The starting design is a nanobody that rests all three of its CDR loops against the target, a DUF7661 family protein from Motilibacter.

Target sequence: MQRLRFDVYGRLRLEVVRDGGQWRVYRLGDGVRRPDPDVVIPPEVTADRVADVLEVEFHELGEPGREVRRI

Starting binder: QVQLVESGGGLVQAGGSLTLSCVASGRTRSTGAMGWFRQAPGKEREFVAAINLLVGSTNYADSVKGRFTISRDDAKNTVYLQMNSLKPEETAVYYCAAAHSTRLDLTEGNVAYWGQGTQVTVSS

Predicted complex (target, then binder):
């Protein structure tokens, strides 16, 4: 089971988990994680391309000089 | 801000072929899907085809399946629509579209950027 963590434009953190051939997305905060069902990552996306999907999904939070970063 | 510029439209005989191109520029990383719509005179703009810019999967309107192929060249930020076996009723202005989404069910409501359109005329 592969787990990826991202900082999204310095505004929020996500955990993305590969489970059963699917990507599952969680928001992180206060020591807990909560599912984020509004973020859908196609199952054929490879781990190294997950950040690109998040750039699209969270484009409204984007600012110059900030990016989606794997942490 | 994304700008889209179409090219490749023109006059073609029924049964003929034509390839459209759409070049994207600007903040293209914010868009995950691109596609084509068309609008015949007096009709609403309708979906033709879409491609996922991250994984390359495609979606086609039923009326064009098997005759039209959407493809991309990531190095050129360009999406192509190869149209084969063209019919007179496919005469329309063809518009390039891009969305802030990876979904391929594009609609007027979820498209973020439109090109200015290119005329395709299919003569009998």
């Amino acid at each position: 089971m592969q787990r990826l963590r991202f900082d999204v434009y310095g505004r929020l953190r996500l955990e993305v988990v590969r489970d059963g051939g699917q990507w599952r997305v969680y928001r992180l905060g206060d020591g807990v994680r909560r599912p984020d069902p509004d973020v859908v990552i196609p199952p054929e996306v490879t781990a190294d391309r997950v950040a690109d999907v998040l750039e699209v999904e969270f484009h409204e939070l984007g600012e110059p000089g900030r990016e989606v970063r794997r942490i | 801000q994304v700008q889209l510029v179409e090219s490749g439209g023109g006059l073609v005989q029924a049964g003929g072929s034509l390839t459209l191109s759409c070049v994207a520029s600007g903040r293209t990383r914010s868009t995950g899907a691109m596609g084509w719509f068309r609008q015949a005179p007096g009709k609403e703009r309708e979906f033709v085809a879409a491609i996922n810019l991250l994984v390359g999967s495609t979606n086609y309107a039923d009326s064009v399946k098997g005759r039209f192929t959407i493809s991309r060249d990531d190095a050129k930020n360009t999406v192509y629509l190869q149209m084969n076996s063209l019919k007179p009723e496919e005469t329309a202005v063809y518009y390039c579209a891009a969305a802030h989404s990876t979904r391929l069910d594009l609609t007027e409501g979820n498209v973020a950027y439109w090109g200015q359109g290119t005329q395709v005329t299919v003569s009998s």

Numbering is sequential along each chain, with no antibody scheme, and residues belong to the binder unless marked as the target's. Arg29 in CDR1 lies against target Glu55 and forms a salt bridge with it. In CDR2, Leu54 makes a backbone hydrogen bond to target Arg49 and leans on target Asp52 and Val53, while Val55 meets target Glu44 and Val45. His100 in CDR3 rests on target His59.

Every structure and outcome here comes from computational prediction, not from an assay. Each step alters the incumbent, the best design so far.

## Step 1: Position 32

Problem: Gly32 in CDR1 grazes target Val56. Would tyrosine in place of Gly32 be expected to compromise the binder's hold?

Solution: Yes, the predicted hold weakens, and the incumbent stays. No reliable pose emerges; perhaps a ring cannot fit where there was no side chain.

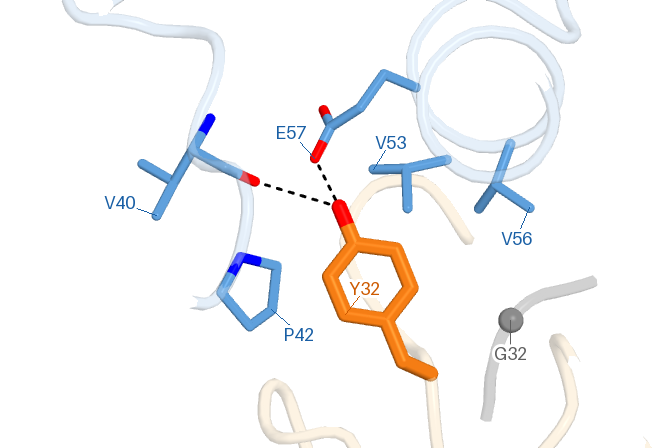
Tyrosine in place of Gly32 near target Val53, Val56 and Glu57, with the old residue gray, the new one orange and target residues blue. Here and below, any dashes link polar atoms that lie close in one sampled model; some don't hold up in repeat predictions, and the text doesn't count them.

## Step 2: Position 53

Problem: Leu53 in CDR2 brushes target Arg49. Does tyrosine in place of Leu53 strengthen predicted binding?

Solution: No, computed binding stays about the same, so leucine remains. Tyrosine touches target Arg49 just as lightly, suggesting that its ring finds little extra surface.

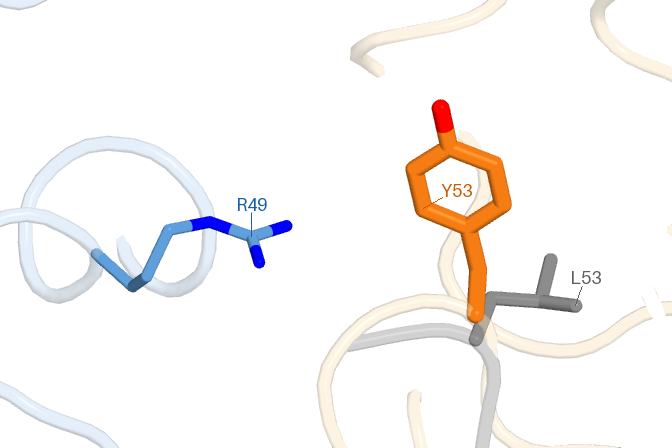
Tyrosine in place of Leu53, beside target Arg49.

## Step 3: Positions 30 and 100

Problem: Ser30 in CDR1 skims target Val56 and His59, and His100 rests on the latter. Would tryptophan in place of Ser30 and asparagine in place of His100 alter modelled binding?

Solution: Yes, it is predicted to weaken, and neither change is kept. The placement becomes uncertain. Added bulk or a lost ring contact could be responsible.

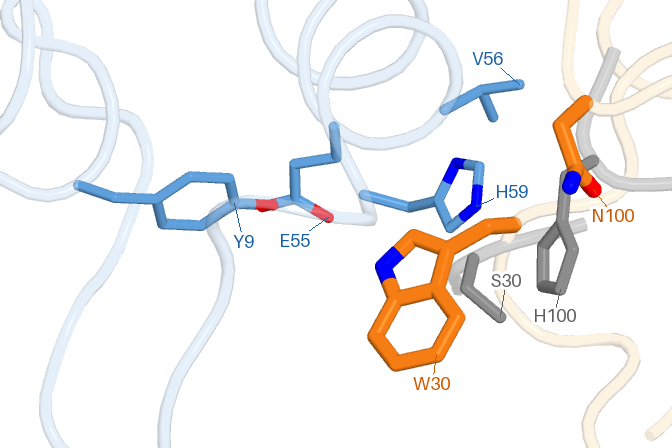
Tryptophan in place of Ser30 and asparagine in place of His100, with target Glu55, Val56 and His59.

## Step 4: Position 27

Problem: Arg27 in CDR1 lightly touches target Tyr9, His59 and Gly62. Predict how proline in place of Arg27 affects complex formation.

Solution: Complex formation is predicted to be disfavoured, and the incumbent stands. There is no dependable pose to inspect, but proline removes a charge and restricts the backbone, and either might matter.

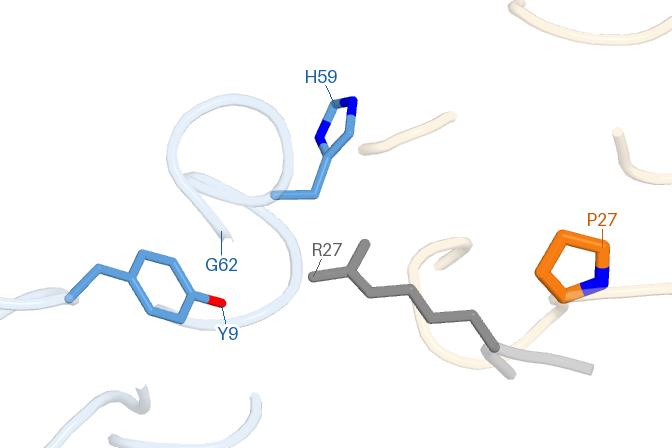
Proline in place of Arg27, with target Tyr9, His59 and Gly62.

## Step 5: Positions 31 and 102

Problem: Thr31 in CDR1 and Thr102 in CDR3 both just reach target Val56. Assess whether tryptophan in place of Thr31 and tyrosine in place of Thr102 damage predicted binding.

Solution: They do; computed binding suffers, and both are dropped. The binder finds no convincing position, possibly because two large rings crowd the same patch.

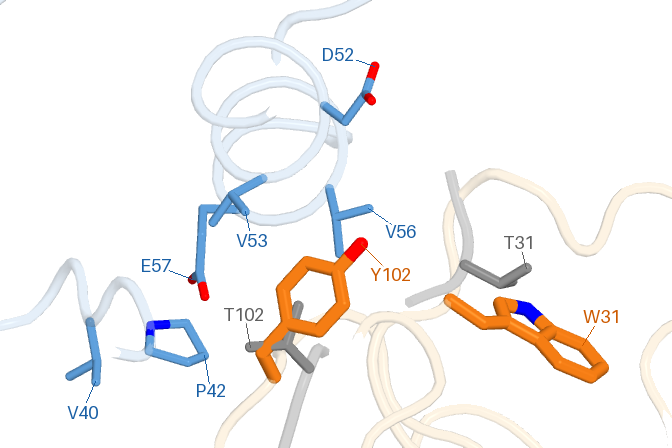
Tryptophan in place of Thr31 and tyrosine in place of Thr102, with target Val53, Val56 and Glu57.

## Step 6: Position 104

Problem: Leu104 in CDR3 has no lasting contact with the target. Would proline in place of Leu104 compromise the modelled hold?

Solution: Unlikely; the hold is predicted to tighten, and this becomes the incumbent. Proline makes no consistent contact either. However, Leu53 gains a backbone hydrogen bond to target Arg49, and Thr102 settles against target Val56 and Glu57. Proline may act indirectly by stiffening CDR3 in a useful shape.

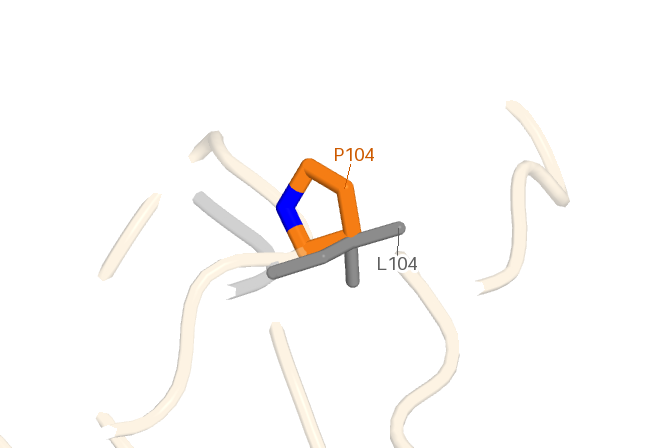
Proline in place of Leu104, with the old binder laid onto the new pose and no target residue near enough to draw.

## Step 7: Positions 27 and 100

Problem: Arg27 now lies against target Gly62, and His100 against target His59. Do lysine in place of Arg27 and leucine in place of His100 strengthen predicted binding?

Solution: No, computed binding gets far weaker, and the pair is discarded. No trustworthy pose results. Leucine may be a poor substitute for the histidine ring, though neither change is tested alone.

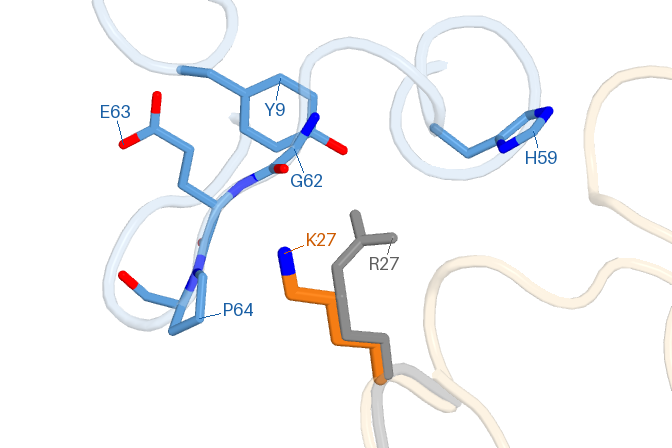
Lysine in place of Arg27, laid onto the earlier pose near target Tyr9, His59 and Gly62.

## Step 8: Positions 53 and 100

Problem: Leu53 has a backbone hydrogen bond to target Arg49, and His100 meets target His59. Would glutamine in place of Leu53 and serine in place of His100 make any difference to modelled binding?

Solution: Yes, it is predicted to be much weaker, so the incumbent stays. The pose is unresolved. All three variants replacing His100 have lost ground, which hints that its ring matters, but each carries a second change.

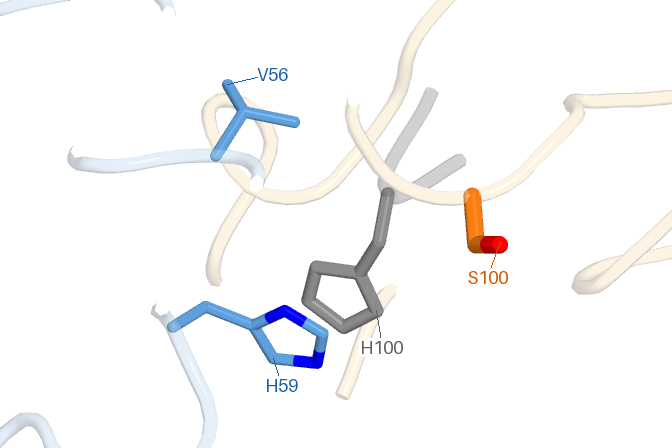
Serine in place of His100, with target Val56 and His59.

## Step 9: Position 52

Problem: Asn52 in CDR2 makes no regular contact with the target. Predict the effect of arginine in place of Asn52 on complex formation.

Solution: Complex formation is predicted to be strongly disfavoured, and asparagine stays. With no reliable placement, contacts cannot explain the loss; the long side chain may simply not fit this arrangement.

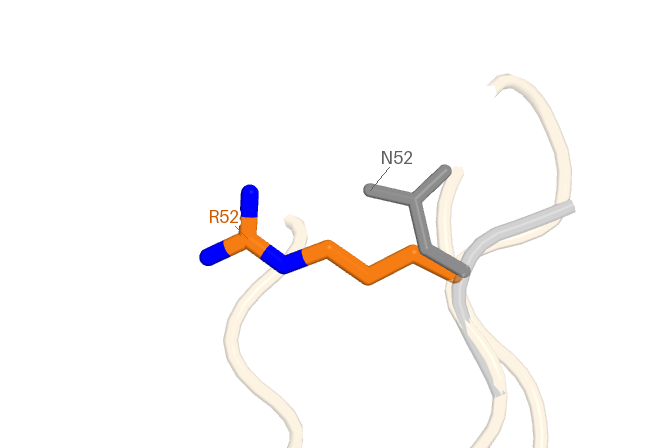
Arginine in place of Asn52, laid onto the earlier pose, with no target residue near enough to draw.

## Step 10: Position 30

Problem: Ser30 grazes target Glu55, Val56 and His59. Assess whether leucine in place of Ser30 damages predicted binding.

Solution: It does; computed binding suffers badly, and the incumbent stands. The pose is uncertain. As the binder currently sits, there may be little room for anything larger than serine.

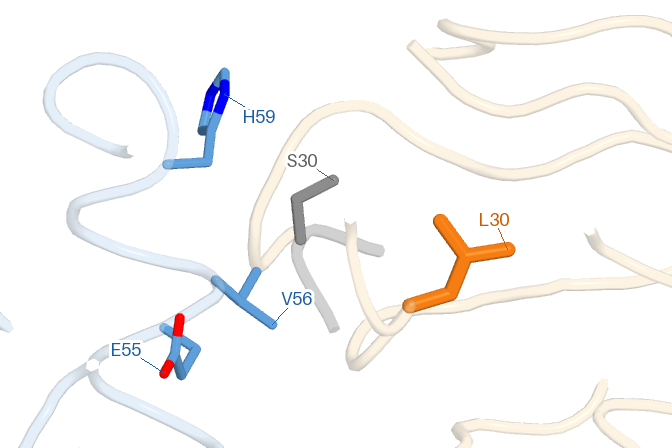
Leucine in place of Ser30, laid onto the earlier pose beside target Glu55, Val56 and His59.

## Step 11: Positions 30 and 101

Problem: Ser30 skims target Glu55, Val56 and His59, while Ser101 in CDR3 brushes target Val56. Would leucine in place of Ser30 and isoleucine in place of Ser101 compromise the modelled hold?

Solution: Unlikely; the predicted hold tightens greatly, giving a new incumbent. The binder shifts, with Leu30 pressing on target Asp52, Glu55 and Val56, and Ile101 on target Arg49, Asp52 and Val53. Arg27 leaves target Gly62 for a salt bridge with target Glu55. Arg29 moves its packing from target Glu55 to target Asp52 and gains a backbone hydrogen bond to target Arg49, as Leu53 loses its own.

The two hydrophobic side chains plausibly cover the target's helical valines and the carbon stems of their charged neighbours. Since Leu30 alone fares badly, Ile101 makes the difference, perhaps by enabling a pose that accommodates leucine. Whether Ile101 would suffice alone is untested.

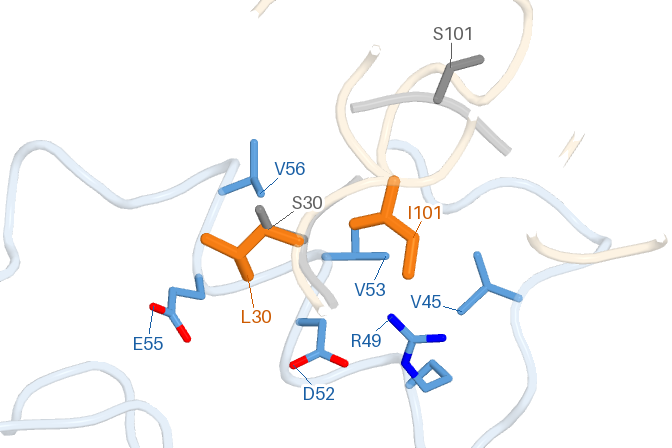
Leucine in place of Ser30 and isoleucine in place of Ser101, with the old binder laid onto the new pose near target Arg49, Asp52, Val53, Glu55 and Val56.

## Step 12: Position 52

Problem: Asn52 now forms a hydrogen bond with target Glu44. Does arginine in place of Asn52 strengthen predicted binding?

Solution: No, computed binding stays about the same, and asparagine is retained. Arginine lies against target Glu44 and forms a salt bridge with it. Arg29, Leu54 and Pro104 gain packing on target Arg49, Val45 and Glu44, respectively. An acidic partner within reach may explain why arginine is tolerated here, unlike in step 9, though trading one polar interaction for another apparently adds little.

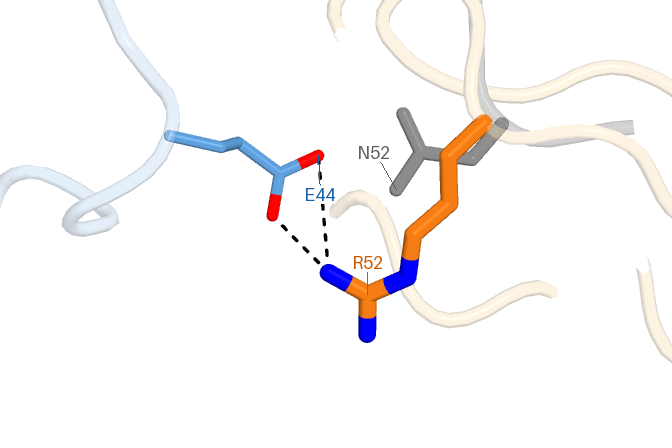
Arginine in place of Asn52, beside target Glu44.

## Step 13: Position 55

Problem: Val55 rests on target Glu44. Would tyrosine in place of Val55 leave modelled binding any different from the incumbent's?

Solution: Yes, it is predicted to be far weaker, so valine stays. Tyrosine still meets target Glu44, and the contacts do not account for the drop.

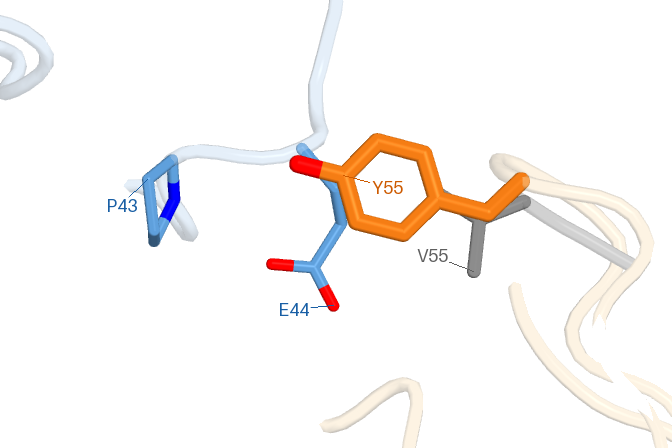
Tyrosine in place of Val55, with target Pro43 and Glu44.

## Step 14: Position 54

Problem: Leu54 also leans on target Glu44. Predict what alanine in place of Leu54 does to complex formation.

Solution: Complex formation is predicted to be heavily disfavoured, and leucine stays. Alanine still reaches target Glu44, but Pro104 loses the contact it now makes with target Pro42. Leucine's particular size and shape may help seat the binder along this target loop.

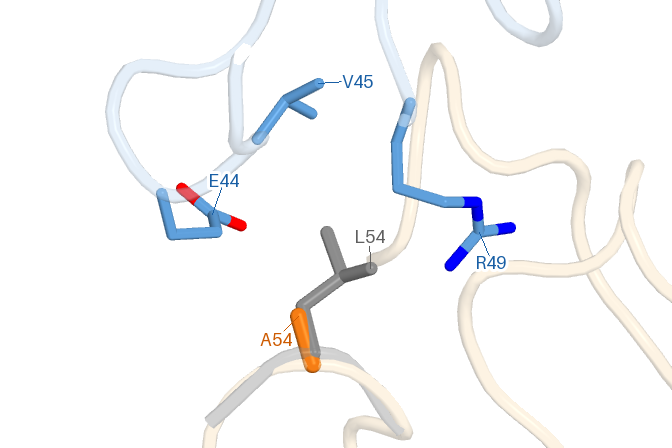
Alanine in place of Leu54, with target Glu44, Val45 and Arg49.

## Step 15: Positions 27 and 102

Problem: Arg27 pairs with target Glu55, and Thr102 sits against target Val53, Val56 and Glu57. Assess whether lysine in place of Arg27 and asparagine in place of Thr102 damage predicted binding.

Solution: They don't; computed binding improves, and both enter the incumbent. Lys27 preserves the salt bridge. Asn102 gives up target Val53, keeps the other contacts and adds a hydrogen bond to target Glu57. An amide donating to a carboxylate could explain the gain, but the two changes cannot be separated.

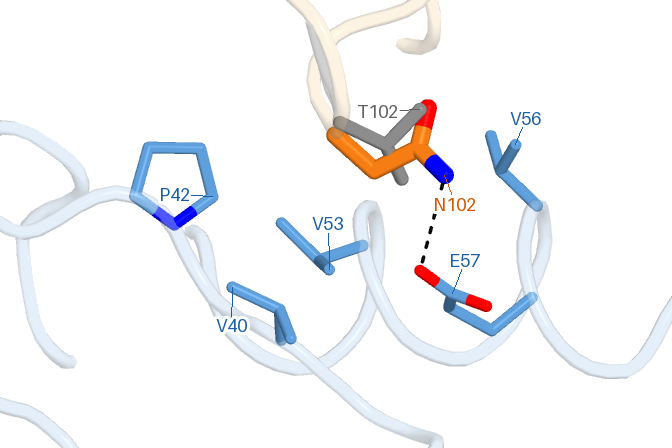
Asparagine in place of Thr102, with target Val53, Val56 and Glu57.

## Step 16: Positions 29 and 54

Problem: Arg29 forms salt bridges with target Asp52 and Glu55, lies against the former, and has a backbone hydrogen bond to target Arg49. Leu54 meets target Glu44. Would lysine in place of Arg29 and tyrosine in place of Leu54 compromise the modelled hold?

Solution: Yes, the predicted hold weakens sharply, and neither is kept. Lys29 loses only the bridge to target Glu55. Tyr54 spreads over target Glu44, Val45, Thr46 and Arg49, with hydrogen bonding to target Thr46, including its backbone. The lost bridge may outweigh these additions, or the ring may carry its own cost.

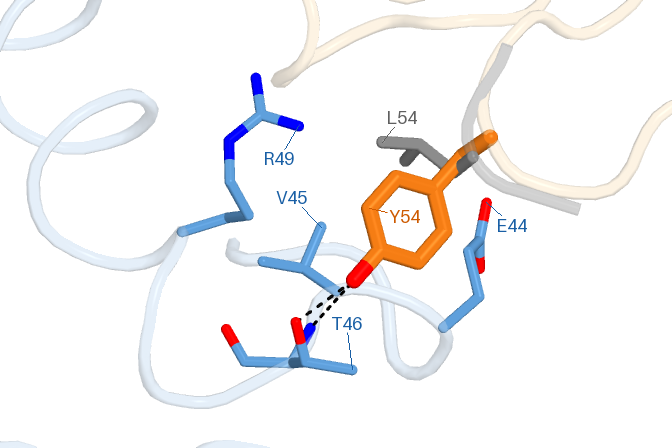
Tyrosine in place of Leu54, with target Glu44, Val45, Thr46 and Arg49.

## Step 17: Position 29

Problem: Arg29 bridges target Asp52 and Glu55 and bonds to target Arg49. Does phenylalanine in place of Arg29 strengthen predicted binding?

Solution: No, computed binding gets far weaker, and arginine stays. Phenylalanine keeps the backbone hydrogen bond and the packing against target Asp52, but forms no salt bridges. Lys27 and Leu30 also lose their contacts with target Glu55. Together with step 16, this suggests that arginine's broad, charged tip matters because it spans both acids.

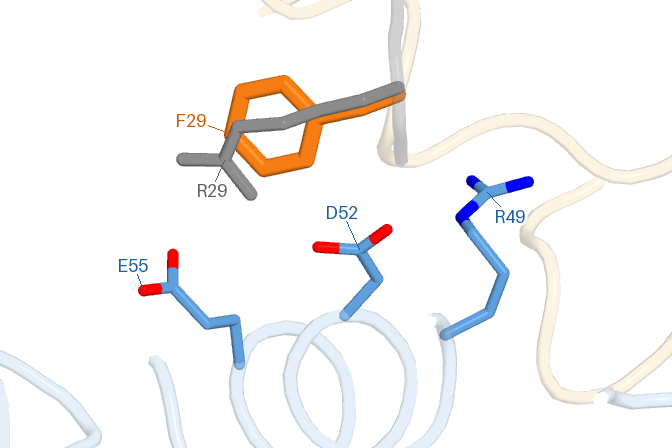
Phenylalanine in place of Arg29, with target Arg49, Asp52 and Glu55.

## What the target wants

The best design comes from step 15 and carries Lys27, Leu30, Ile101, Asn102 and Pro104. It is predicted to bind far better than the start, with a confidently modelled interface.

Final binder: QVQLVESGGGLVQAGGSLTLSCVASGKTRLTGAMGWFRQAPGKEREFVAAINLLVGSTNYADSVKGRFTISRDDAKNTVYLQMNSLKPEETAVYYCAAAHINRPDLTEGNVAYWGQGTQVTVSS

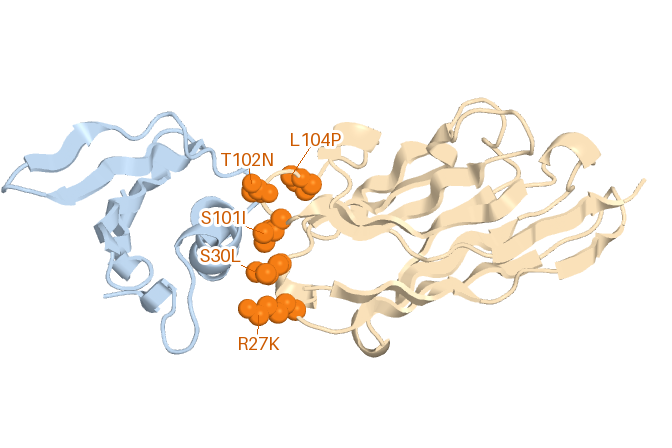
The final complex, with the target pale blue, the binder pale orange and side chains that differ from the start as orange spheres.

The predictions favour hydrophobic cover on the target's helical surface, bordered by partners for its acids. Leu30 and Ile101 together cover target Asp52, Val53 and Val56, with His100 also on target Val56. Around them, the preferred arrangement has Arg29 spanning target Asp52 and Glu55, a positive residue at position 27 facing target Glu55, and a hydrogen bond donor at 102 facing target Glu57.

Along the target's loop, the predictions favour aliphatic Leu54 and Val55 and a polar residue at 52 against target Glu44, with Pro104 against target Pro42. They argue against removing the charge at 29, shrinking Leu54, or enlarging Ser30 without the accompanying Ile101. No variant that introduces an aromatic ring improves predicted binding, even when it adds contacts.